Student: The target is a GNAT family N-acetyltransferase from Bacilli: MIDIKKTDELTPQELVTIFKERTKVFVVEQTCYYQEVDDDDYHCFHVRLLNDQTNELMAYSRIMQKDGYVTFGRVLVVERFRKQGLGKQLLSAVLAFIAANFPGQDVEIEAQAHLTKFYGSFGFKQTSEVYLLDNIPHCQMRLTAANI

The starting nanobody, numbered sequentially along its chain, is: EVQLVESGGGVVQPGGSLRLSCAASGFNNPRQPLYWYRQAAGIERELIASIWFPDFTEYVKSVKGRFTISRDNSENTMYLQMNSLRAEDTGLYYCAKDNFKLPGGSFTFRPDDGYWGQGTLVTVSS

Tutor: Every structure and outcome here is a computed prediction, not an experimental result.

Student: Would the P111K mutant, altered in CDR3, be a stronger or a weaker candidate for binding?

Tutor: The binder's P111 has no steady target contact. The mutant is predicted to be stronger and becomes the incumbent, the design to beat. The lysine finds no steady partner either, so contacts don't explain the gain.

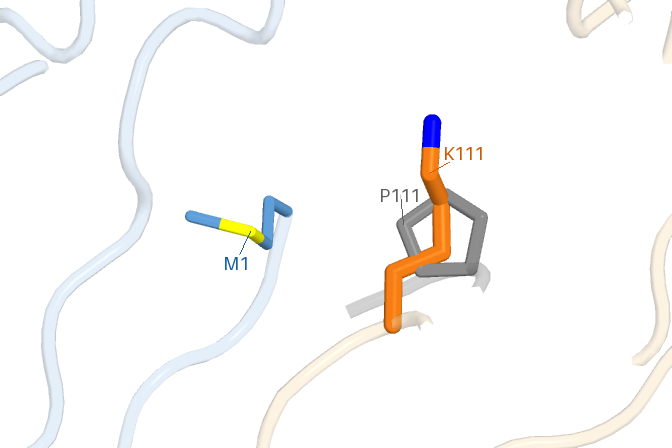
P111K near target M1, with the old side chain gray, the new one orange and the target blue. In every panel, a dashed line is a polar contact in that particular model; only those that persist from model to model count as bonds in the text.

Student: Does Q32L, in CDR1, improve or worsen binding?

Tutor: Q32 grazes the target's helical A96 and A100. Leucine greatly worsens predicted binding. The mutant cannot be placed confidently on the target, which leaves the cause unclear.

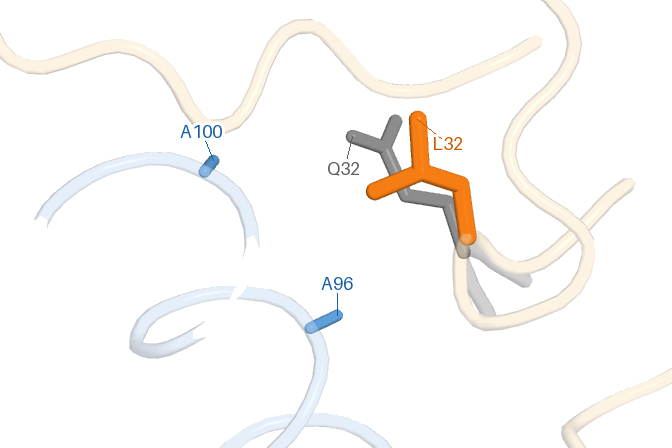
Q32L with target A96 and A100.

Student: What is the net effect of F53I/T108I?

Tutor: F53, in CDR2, makes a backbone hydrogen bond to target S92 and rests against target F122. T108, in CDR3, brushes target D3. The prediction is a large net loss, with no reliable pose. Losing the contact between aromatic rings may matter, but the two mutations cannot be separated.

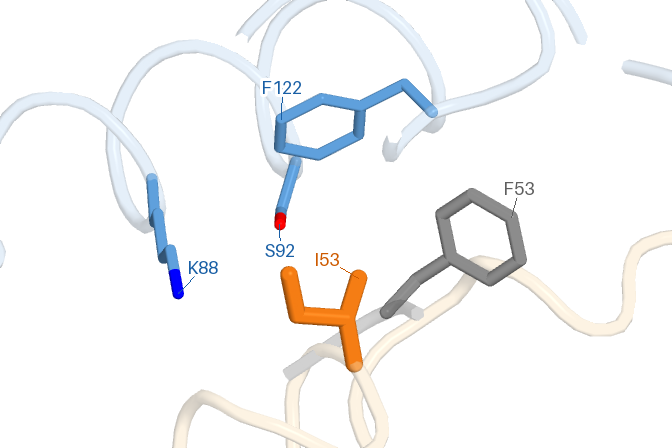
F53I with target K88, S92 and F122.

Student: Would S106W make a stronger or a weaker candidate?

Tutor: S106, in CDR3, hydrogen-bonds to target E9. Weaker, by the prediction. Tryptophan lies against target K5 instead, and that bulky contact probably fails to make up for leaving E9.

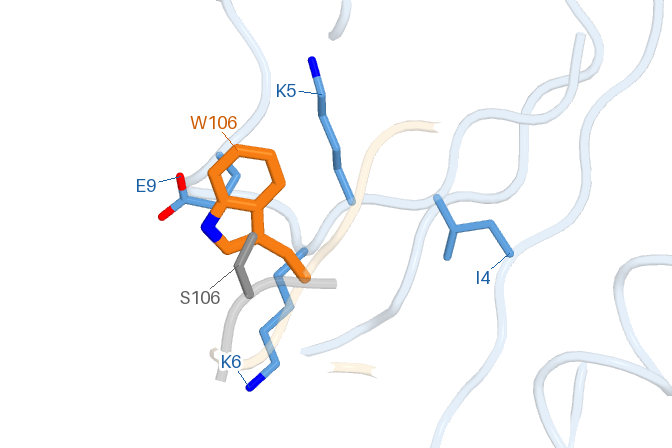
S106W with target I4, K5, K6 and E9.

Student: Can you tell me whether F100Y improves or worsens binding?

Tutor: F100, in CDR3, nestles among the target's I2, I4, A93, A96 and F97, with a backbone hydrogen bond to its N101. Predicted binding is far worse. Tyrosine keeps all of these except I2, and binder K101 gains packing and a hydrogen bond at target A100. The likely trouble is a polar hydroxyl in a hydrophobic patch.

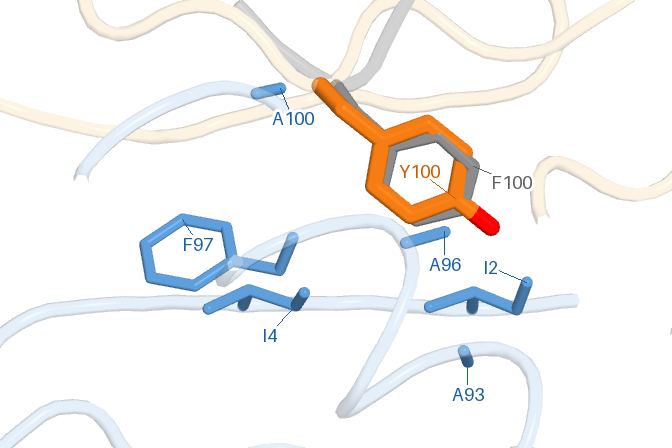
F100Y with target I2, I4, A93, A96, F97 and A100.

Student: What is the net effect when the incumbent takes Q32Y?

Tutor: This replaces the glutamine skimming target A96 and A100. A large loss is predicted. Tyrosine only grazes A96, and binder F56 loses its contact with target Q89. The bigger ring may shift how the binder sits.

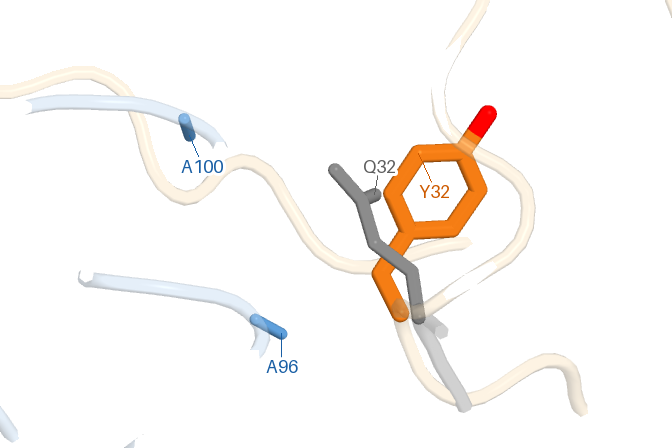
Q32Y with target A96 and A100.

Student: Would T108S/K111E be stronger or weaker?

Tutor: T108 lightly touches target D3, and K111 has no lasting partner. The mutant is expected to be much weaker. Neither new residue holds a contact, and binder F100 loses target A93. The missing methyl group or the reversed charge could unsettle CDR3, but neither is isolated.

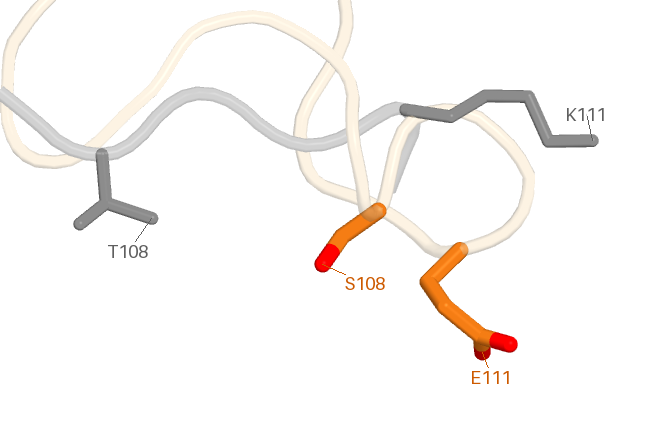
T108S/K111E, with the old binder laid onto the new pose and no target residue close enough to draw.

Student: Does F107Y, in CDR3, improve matters or worsen them?

Tutor: In the incumbent, F107 just reaches target I4. The mutation worsens predicted binding. Yet Y107 forms a backbone-to-backbone hydrogen bond with I4, binder F109 forms another with target I2, and binder T108 hydrogen-bonds to target D3. These gains don't explain the loss; perhaps the hydroxyl is costly to take out of water.

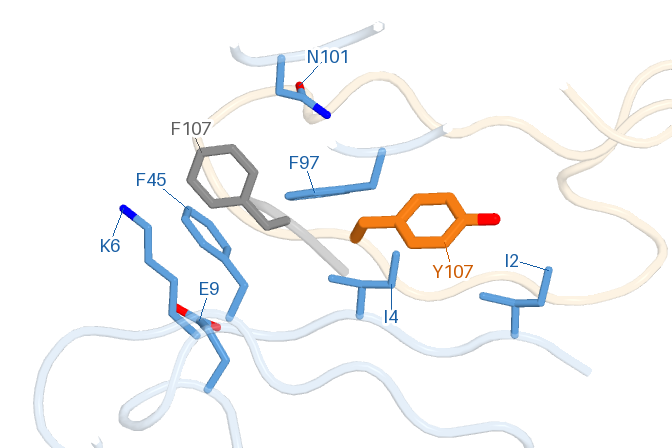
F107Y with target I2, I4, K6, E9, F45, F97 and N101.

Student: What does F53Y/R110P do on balance?

Tutor: F53 engages target S92 and F122, while R110, in CDR3, has no stable contact. A large net loss is computed, and no trustworthy pose emerges. Either the added hydroxyl or proline's constraint on the backbone could be responsible.

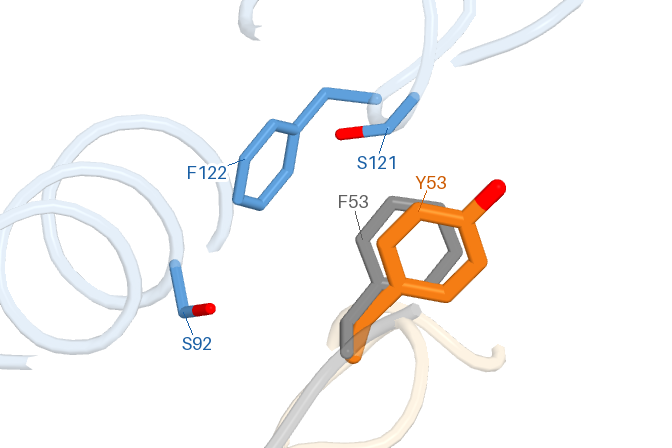
F53Y with target S92, S121 and F122.

Student: Is S106T/F109A a stronger or a weaker candidate?

Tutor: S106 hydrogen-bonds to target E9, and F109, also in CDR3, brushes target I2. Stronger, the prediction says, so this becomes the incumbent, retaining P111K. T106 packs against target E9 and A109 against target M1, while binder K101 gains a hydrogen bond to the backbone of target A100. Shedding a little-used ring may let the loop settle, though neither mutation can be credited alone.

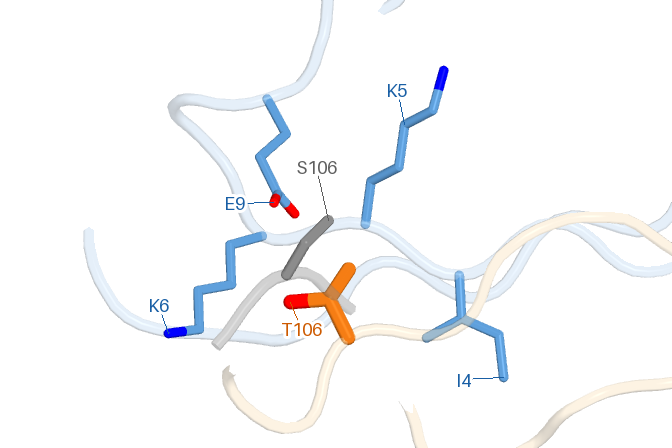
S106T with target I4, K5, K6 and E9.

Student: Does Y35L/P54H improve or worsen binding?

Tutor: Y35, in CDR1, grazes target I2, and P54, in CDR2, sits against target F122. The pair worsens predicted binding greatly. Without a dependable pose, there are no new contacts to say why.

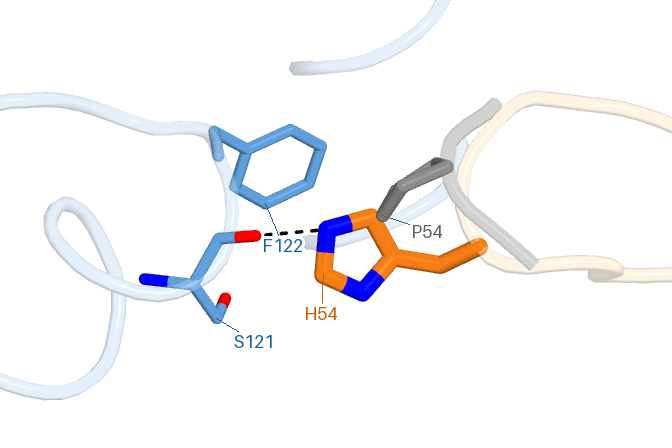
P54H with target S121 and F122.

Student: What is the net effect of F53Y alone?

Tutor: F53 still has its backbone hydrogen bond to target S92 and its packing against target F122. The predicted loss is large. Tyrosine keeps both, and binder R31 gains a contact with target L95, so the contacts offer no explanation. One hydroxyl is enough to hurt, suggesting that this site prefers a wholly nonpolar ring.

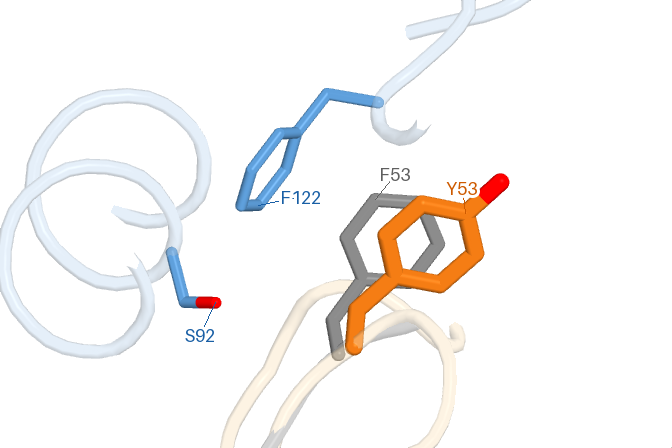
F53Y with target S92 and F122.

Student: Would P54G bind more strongly or more weakly?

Tutor: P54 leans on target F122. Far more weakly, as modelled. Glycine holds no steady contact, although binder F53 gains packing against target S92 and L95. Proline probably supplies both a nonpolar surface and loop rigidity, and glycine offers neither.

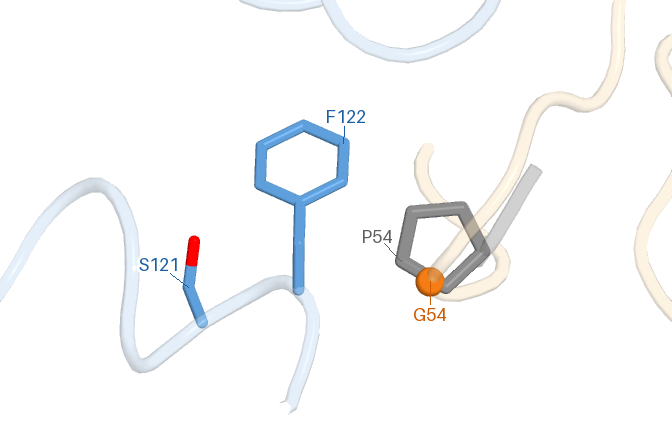
P54G with target S121 and F122.

Student: With S106T/F109A in place, does F107Y improve or worsen binding?

Tutor: F107 now lies against the target's strand residues I2, D3 and I4. Predicted binding worsens, this time greatly. Tyrosine trades that packing for a backbone-to-backbone hydrogen bond with I4. In CDR2, W52 gains target A93, D55 forms a salt bridge with target K88, and F56 moves from K88 to target G85. The phenylalanine may simply have more packing to lose in this incumbent.

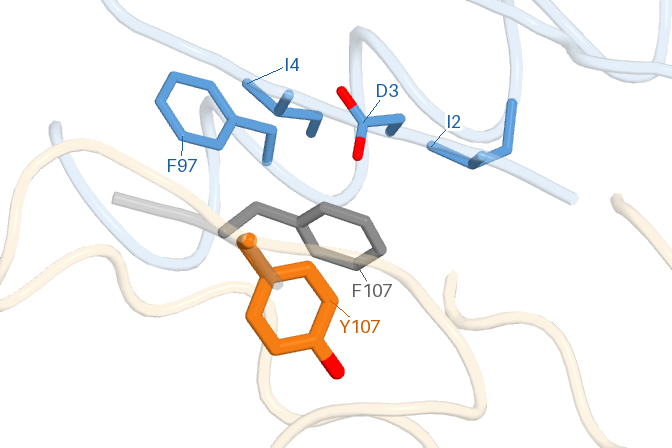
F107Y with target I2, D3, I4 and F97.

Student: And the net effect of Q32L on this incumbent?

Tutor: Q32 still only skims target A96 and A100. A large net loss is predicted. Leucine packs against A96, while binder W52 gains target A93 and loses target Q89. Since leucine and tyrosine both fare badly, glutamine's flexible, polar side chain may matter more than its contacts suggest.

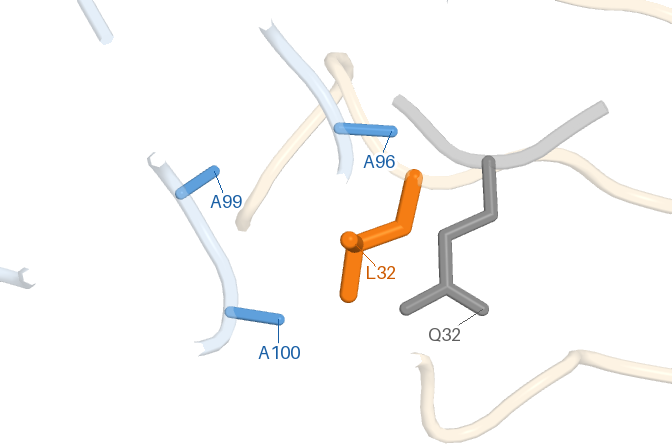
Q32L with target A96, A99 and A100.

Student: Which design is best overall?

Tutor: The one carrying S106T/F109A/P111K. It is predicted to bind far better than the start, with moderate confidence in its interface.

Its sequence is: EVQLVESGGGVVQPGGSLRLSCAASGFNNPRQPLYWYRQAAGIERELIASIWFPDFTEYVKSVKGRFTISRDNSENTMYLQMNSLRAEDTGLYYCAKDNFKLPGGTFTARKDDGYWGQGTLVTVSS

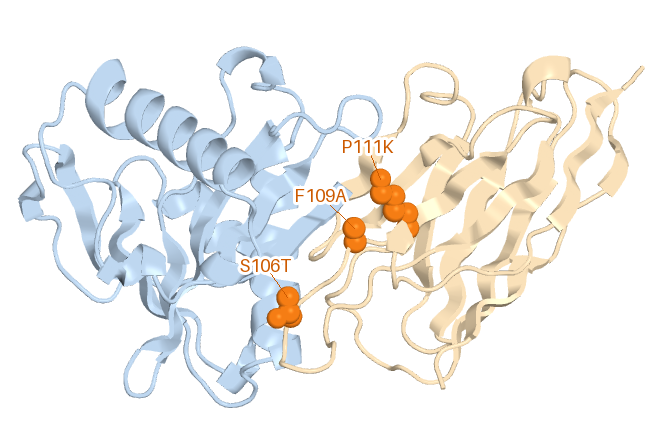
The final complex, with the target pale blue, the binder pale orange and the side chains of S106T/F109A/P111K as orange spheres.

Student: So what does this target want from a binder?

Tutor: The predictions favor nonpolar packing from two loops. In CDR2, F53 and the rigid P54 meet target F122, while the aromatic W52 and F56 cover target Q89 and S92. In CDR3, F100 sits on target I4, A96 and F97, and F107 lies along target I2 to I4.

Around that core, they favor the small T106 and A109 as a pair, and lysine over proline at 111. Binder residues 109 to 111 end up against target M1. The binder's long, basic R31 and K101 add hydrogen bonds to the target's backbone, R31 at N147 and I148, and K101 at A100.

They disfavor tyrosine at binder positions 53, 100 and 107, glycine at 54, tryptophan at 106, and leucine or tyrosine in place of Q32, even when the mutation brings new contacts.